The starting design was a 126-residue nanobody (VHH) set against the helices and an exposed strand of bacterial ComE operon protein 2. All structures and binding effects described here were predicted by computation, and none was measured.

Target sequence: MERISWNQYFMAQSHLLALRSTCERLAVGATIVRDKRIIAGGYNGSIAGDVHCADVGCYVIDHHCVRTIHAEMNAILQCAKFGAPTADAEIYVTHFPCLHCCKAIIQAGIRTVYYAKRL

Starting design: QVQLQESGGGLVQAGGSLRLSCAASGSVSKNGFMGWYRQAPGKEREFVAGIMSAGQVDYADSVKGRFTISRDNAKNTVYLQMNSLKPEDTAVYYCAVLGLETVEDDPDFNVIKVYWGQGTQVTVSS

Backbone model:
């Protein structure tokens, strides 16, 4: 059996994280990687202590669910919370980042984004 | 290789206007981000304005109502119209692009990188 590539491995972790998503519209997973180590992961979900979209439905403004925090942002915030540097890290995300996540990725000093071509 | 060419900076008096341009060589993804950041002496680089290829925009609170971002997807060019300029707007302005794809290692994944321009100086005199 051929070994999977590092990119296949890290993207597979992001797909697994997406399976924990509480958003009914789109399940997204993200993994932040530095030196071939996973330093954070996230999925799109409600703010801690708030209700989940799966329980009460999405609160949609301008075609976006605003009840949840995006996977990319949750992963970056995990780095901030636990003190893992994001500069020059890579992020593997199941979908192309929205505008706000693009801003955060750039500001965090993440230089490379991998996203899946199709789900 | 990706190259970003910025233009339009300069010296203006307070209340004046400037228009910045940034042209990106290469292919920008259909969902790509283009934006402007600025860095004043002694400060951290900060977000000014951003635009997605589909037209969604965002602005820093300090520039809302005075600055307008736009893009020409056919030319891979982003613009920043800066009106009612204040001395506090004095900074080096950098173009940032996320979404120029590379296809080097894996055909099943899209690889995009963050690219920065060299910067253009904007100076607003009182």
């Amino acid at each position: 059996m051929e070994r999977i590539s590092w990119n296949q491995y890290f993207m597979a972790q992001s797909h697994l994280l997406a399976l924990r998503s509480t958003c009914e519209r789109l399940a997204v997973g993200a993994t932040i990687v530095r030196d071939k180590r996973i330093i954070a992961g996230g999925y799109n979900g409600s703010i801690a202590g708030d209700v989940h979209c799966a329980d009460v439905g999405c609160y949609v403004i301008d075609h976006h669910c605003v009840r949840t925090i995006h996977a990319e942002m949750n992963a970056i915030l995990q780095c901030a919370k636990f003190g893992a540097p994001t500069a020059d890290a890579e992020i593997y995300v199941t979908h192309f980042p929205c505008l706000h996540c693009c801003k955060a990725i750039i500001q965090a000093g993440i230089r490379t984004v991998y996203y899946a071509k199709r789900l | 290789q990706v190259q970003l060419q910025e233009s339009g900076g300069g010296l203006v008096q307070a209340g004046g206007s400037l228009r910045l341009s940034c042209a990106a060589s290469g292919s920008v993804s259909k969902n790509g981000f283009m934006g402007w950041y600025r860095q004043a002496p002694g400060k951290e680089r900060e977000f000014v304005a951003g635009i997605m290829s589909a037209g969604q925009v965002d602005y820093a609170d300090s520039v809302k109502g005075r600055f307008t971002i736009s893009r020409d997807n056919a030319k891979n060019t982003v613009y920043l119209q800066m009106n009612s300029l204040k001395p506090e707007d004095t900074a080096v302005y950098y173009c940032a692009v996320l979404g120029l794809e590379t296809v080097e290692d894996d055909p099943d994944f899209n690889v995009i990188k963050v690219y920065w321009g060299q910067g253009t100086q904007v100076t607003v005199s009182s």

Residues are numbered sequentially along each chain, not by an antibody scheme. The binder's CDR3 ran alongside the target strand, with N110, I112 and V114 pairing backbone to backbone with target Y115, V113 and R111, respectively. Binder F33, Y37, F47, M52, L98 and W116 covered the target helix bearing L99, C102, K103 and I106, where binder D58 formed a salt bridge with K103. Binder F109 reached target N7, Q8 and M11 on another helix. Each variant was made from the best design so far, termed the template.

The first variant, S to A at position 29 with E to D at position 101, was predicted to be affinity-neutral, and the template was kept. Binder S29 in CDR1 had only grazed target F96 and Y115, and alanine made no lasting contact. Neither acid at CDR3 position 101 engaged the target steadily, so there was probably little to lose.

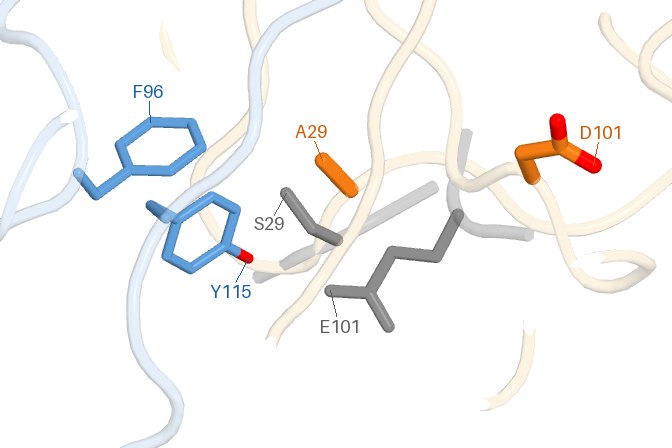
S to A at position 29 and E to D at position 101, with old side chains in gray, new ones in orange, and target F96 and Y115 in blue. Only one of the repeated predictions is pictured each time, with dashes for its possible hydrogen bonds; only those that persist from model to model count as bonds in the text.

When G to I at position 50 and D to E at position 105 were introduced, the computed verdict was severe impairment. In CDR2, binder G50 had scarcely reached target L99, whereas isoleucine pressed against L99 and K103. Binder F33, M52 and D58 lost their packing on target K103, C102 and L99, respectively. Position 105 made no stable contact either way, so crowding at position 50 seemed the likelier cause.

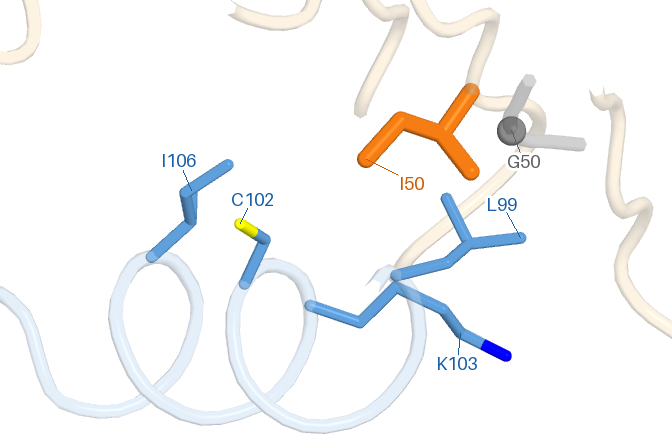
G to I at position 50, with target L99, C102, K103 and I106.

A variant combining G to S at position 50, P to A at position 107 and N to D at position 110 was predicted to bind far worse than the template. Binder S50 brushed target L99 and K103, the A107 backbone hydrogen-bonded to target K117, and D110 added a salt bridge to K117 and a hydrogen bond to Y115. Against these apparent gains, binder M52 lost target C102, which hardly explained so large a decline.

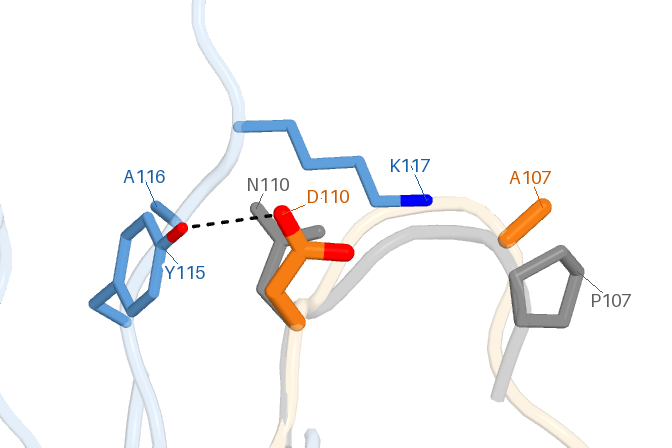
N to D at position 110 and P to A at position 107, with target Y115, A116 and K117.

Introducing D to Q at position 58 gave looser predicted binding. The glutamine lay against target L99 and K103 and hydrogen-bonded to H100, but the salt bridge to K103 disappeared, as did the packing of binder F33 on that lysine. A new hydrogen bond from binder D106 to target N7 did not compensate, suggesting that a negative charge beside K103 was useful.

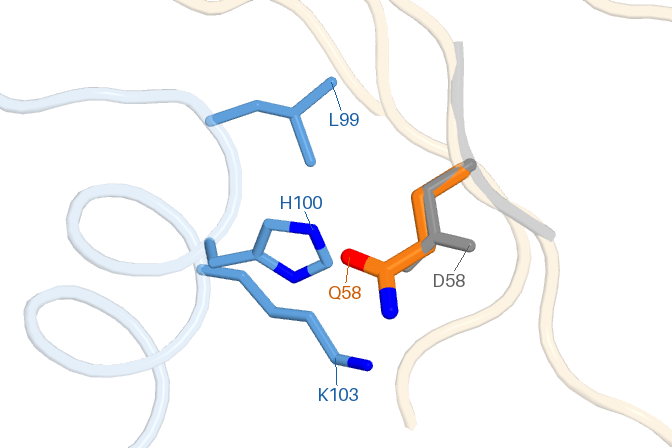
D to Q at position 58, with target L99, H100 and K103.

With N to I at position 31 and F to I at position 109, the modelled association seemed to hold, and the template stayed unchanged. Binder position 31 gave up its contact with target F96. Binder I109 kept target N7 and M11 and exchanged Q8 for Y114, so this patch did not appear to require an aromatic ring.

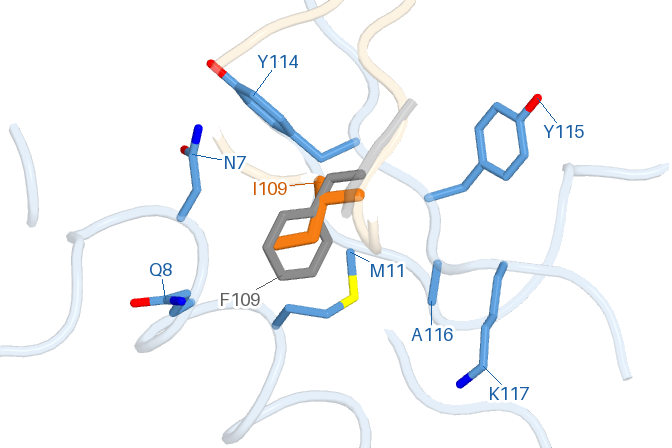
F to I at position 109, with target N7, Q8, M11 and Y114.

The edit I to L at position 112 was predicted to enhance affinity, and this variant became the template. Leucine preserved the backbone pairing with target V113 and the packing against F96, V113 and Y115, while also reaching P97. Moving the side-chain branch one carbon outward probably let the same nonpolar volume fit this hydrophobic pocket better.

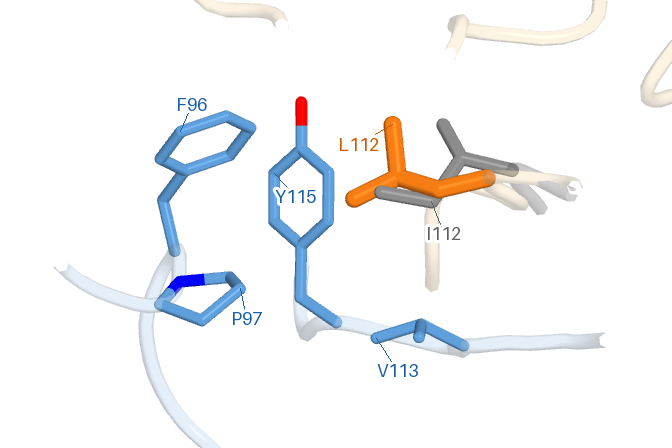
I to L at position 112, with target F96, P97, V113 and Y115.

For D to E at position 58, L to I at position 98 and D to K at position 108, the prediction was strongly impaired binding. Binder E58 retained the salt bridge to target K103 and added a hydrogen bond to H100, while binder I98 traded target V113 for I106. Binder K108 still paired with the backbone of target K117, but binder D106 lost its bond to that residue. Repulsion between the lysines or altered packing may have contributed, although no edit was isolated.

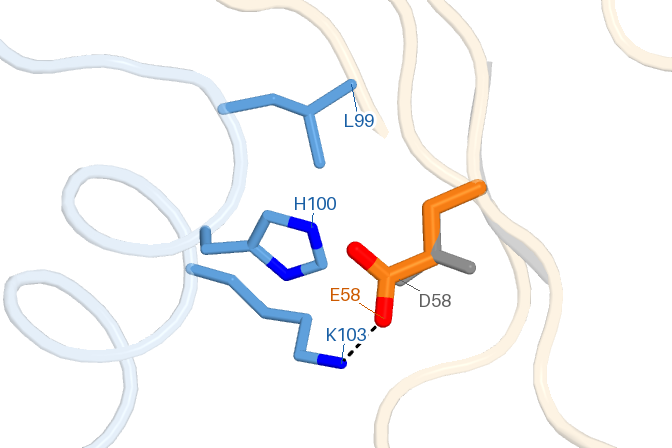
D to E at position 58, with target L99, H100 and K103.

The variant with F to W at position 109 was computed to bind about as well as the template and was not adopted. Tryptophan touched target Q8 in addition to N7 and M11, but the backbones of binder D106 and D108 lost their hydrogen bonds to target K117. The gain and losses may have offset each other.

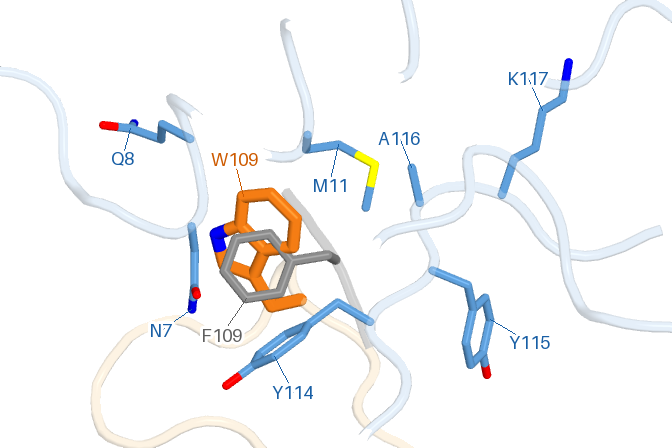
F to W at position 109, with target N7, Q8, M11 and K117.

Changing V to Y at position 114 led to much looser predicted binding. The binder's valine had rested on target I106 and R111 while pairing with the R111 backbone. Tyrosine also reached target G109 and I110, but that pairing was lost, along with the packing of binder L98 on target V113 and the bonds from binder D106 and D108 to target K117. The bulky ring probably displaced CDR3 along the strand.

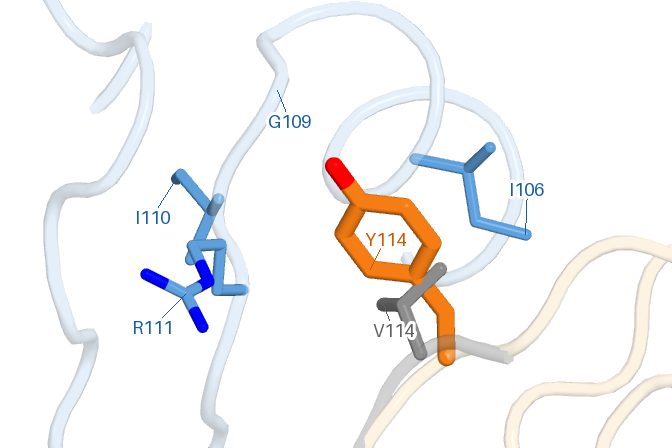
V to Y at position 114, with target I106, G109, I110 and R111.

With G to S at position 50 and D to N at position 106, the computed association appeared to deteriorate. Serine again made only glancing contact with target L99 and K103. Binder N106 lost the backbone hydrogen bond to target K117 and merely skimmed Q8, while binder L98 parted from target V113. Either edit could have been responsible.

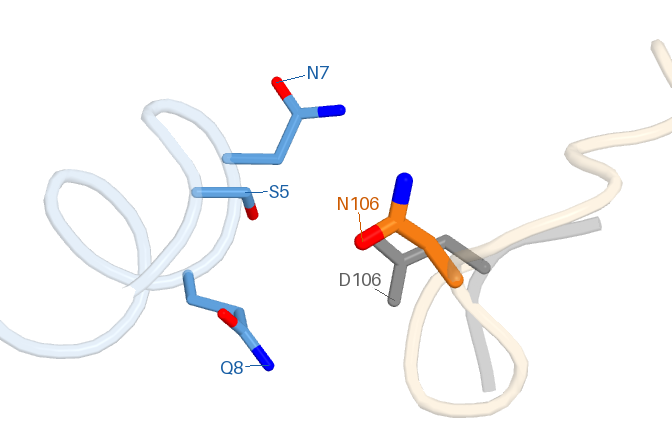
D to N at position 106, with target S5, N7 and Q8.

Together, G to Y at position 50, N to W at position 110 and L to Y at position 112 were predicted to reduce affinity greatly. In the template, these binder positions lay near target L99, against Y115 and K117, and in the F96 pocket, respectively. The variant could not be placed reliably, so its contacts offered no explanation, although three large rings may simply not have fitted.

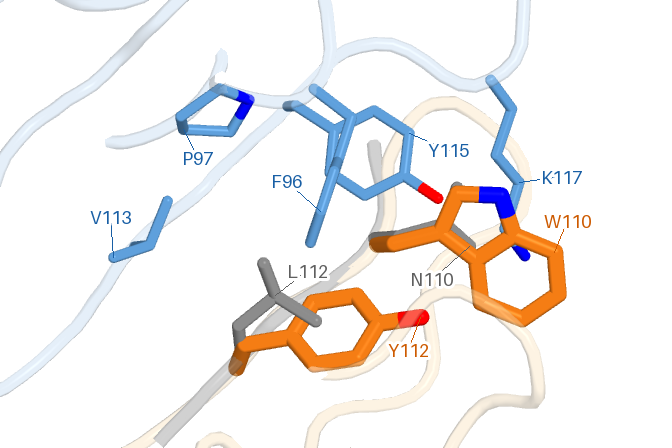
L to Y at position 112 and N to W at position 110, with target F96, P97, V113, Y115 and K117.

When M to F at position 52, F to E at position 109 and N to E at position 110 were combined, the computed verdict was impairment. Binder F52 exchanged target F96 for C98, and binder E109 kept target M11 but lost N7. Binder E110 gained a salt bridge to target K117 and a hydrogen bond to Y115. New contacts formed elsewhere, but binder L98 and D106 lost target V113 and K117, respectively. Placing a charge against nonpolar M11 was one possible cost.

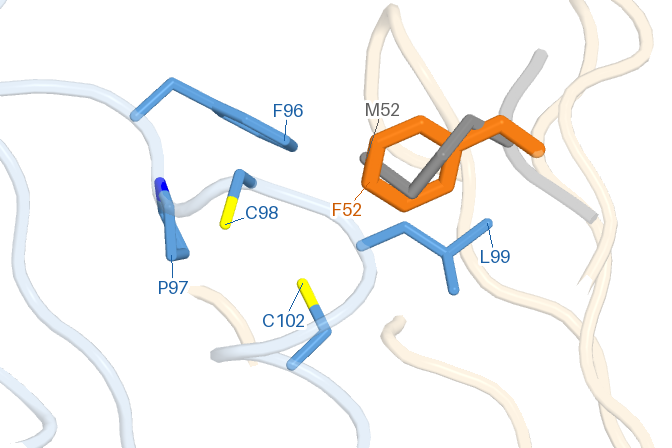
M to F at position 52, with target F96, C98, L99 and C102.

The variant carrying D to V at position 108 and N to G at position 110 was predicted to bind better than the template and replaced it. Both positions kept their backbone pairing, with target K117 and Y115 respectively, while glycine gave up the asparagine's packing on those residues. The contacts did not explain the gain. Glycine may have eased the loop's fit, or valine may have been easier to desolvate than aspartate.

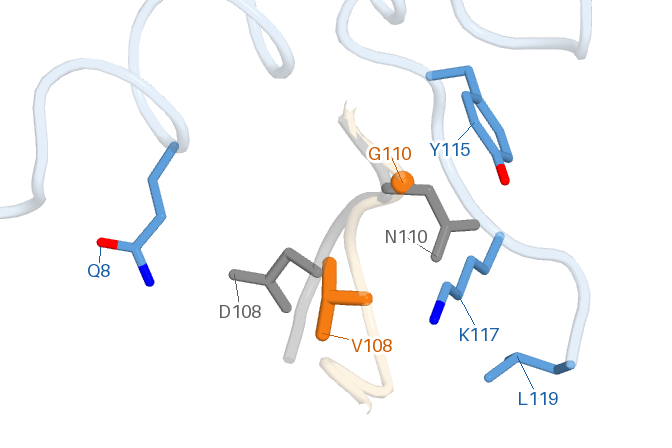
N to G at position 110 and D to V at position 108, with target Q8, Y115, K117 and L119.

Introducing L to E at position 100, F to I at position 109 and V to I at position 111 gave tighter predicted binding, and all three edits entered the template. Binder L100 had only grazed target Y115, whereas glutamate lay against it and formed a hydrogen bond. Binder I109 again exchanged target Q8 for Y114, binder I111 stayed on Y114, and binder R45 lost a backbone hydrogen bond to target Q107. The glutamate, well suited to a tyrosine hydroxyl, was a plausible contributor but was not tested alone.

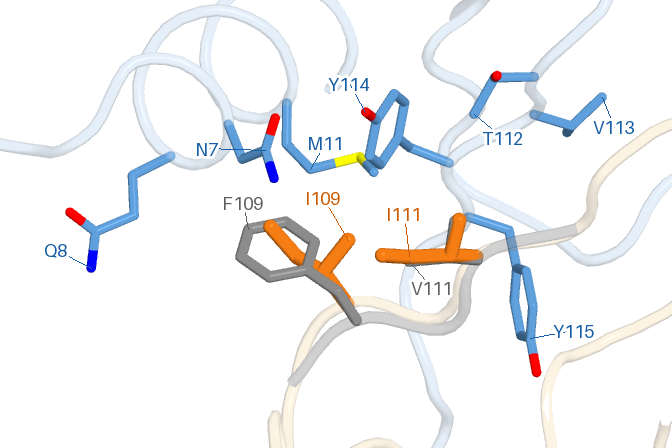
F to I at position 109 and V to I at position 111, with target N7, Q8, M11, Y114 and Y115.

With G to L at position 110, the modelled association seemed to weaken, and glycine was retained. Leucine kept the backbone pairing with target Y115 and added side-chain contact there. However, binder E100 no longer packed against that tyrosine and binder L98 lost target V113, suggesting that the added bulk disturbed its neighbours.

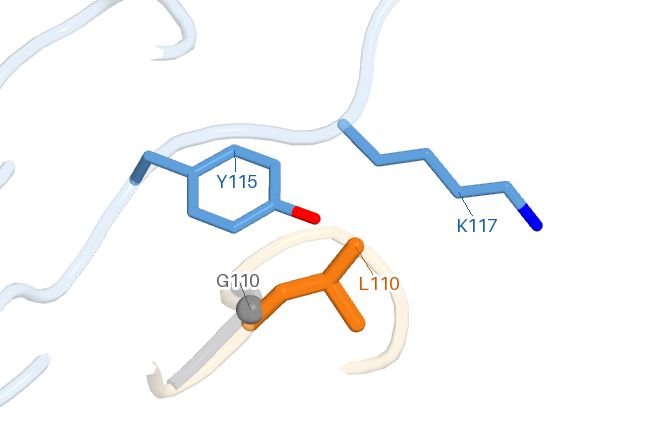
G to L at position 110, with target Y115 and K117.

The best design overall thus carried six CDR3 edits, giving E100, V108, I109, G110, I111 and L112. It was predicted to bind far better than the starting design, and its interface was modelled with confidence.

Final design: QVQLQESGGGLVQAGGSLRLSCAASGSVSKNGFMGWYRQAPGKEREFVAGIMSAGQVDYADSVKGRFTISRDNAKNTVYLQMNSLKPEDTAVYYCAVLGEETVEDDPVIGILKVYWGQGTQVTVSS

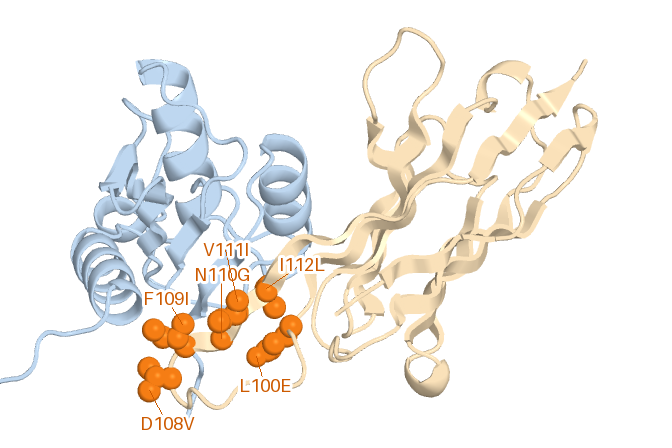
The final complex, with the target in pale blue, the binder in pale orange and side chains that differ from the start as orange spheres.

The predictions favored a binder whose CDR3 backbone paired with target K117, Y115, V113 and R111 through positions 108, 110, 112 and 114. Along this binder segment, the preferred side chains were leucine at 112 for the target's F96 and P97 pocket, compact valine at 114, and glycine at 110 accompanied by valine at 108. Nonpolar residues at binder positions 109 and 111 suited target M11 and Y114, with several sizes tolerated at 109, and binder E100 partnered target Y115. On the target helix, the favored arrangement kept binder F33, F47, M52, L98 and W116 as a hydrophobic cover, with binder D58 opposite target K103. Single edits argued against neutralizing position 58 or placing tyrosine at 114 or leucine at 110. Every variant that replaced binder G50 also fared worse, though always alongside other edits. Overall, the predictions favored side chains that fitted without disturbing the backbone pairing or neighbouring packing over those that merely touched more of the target.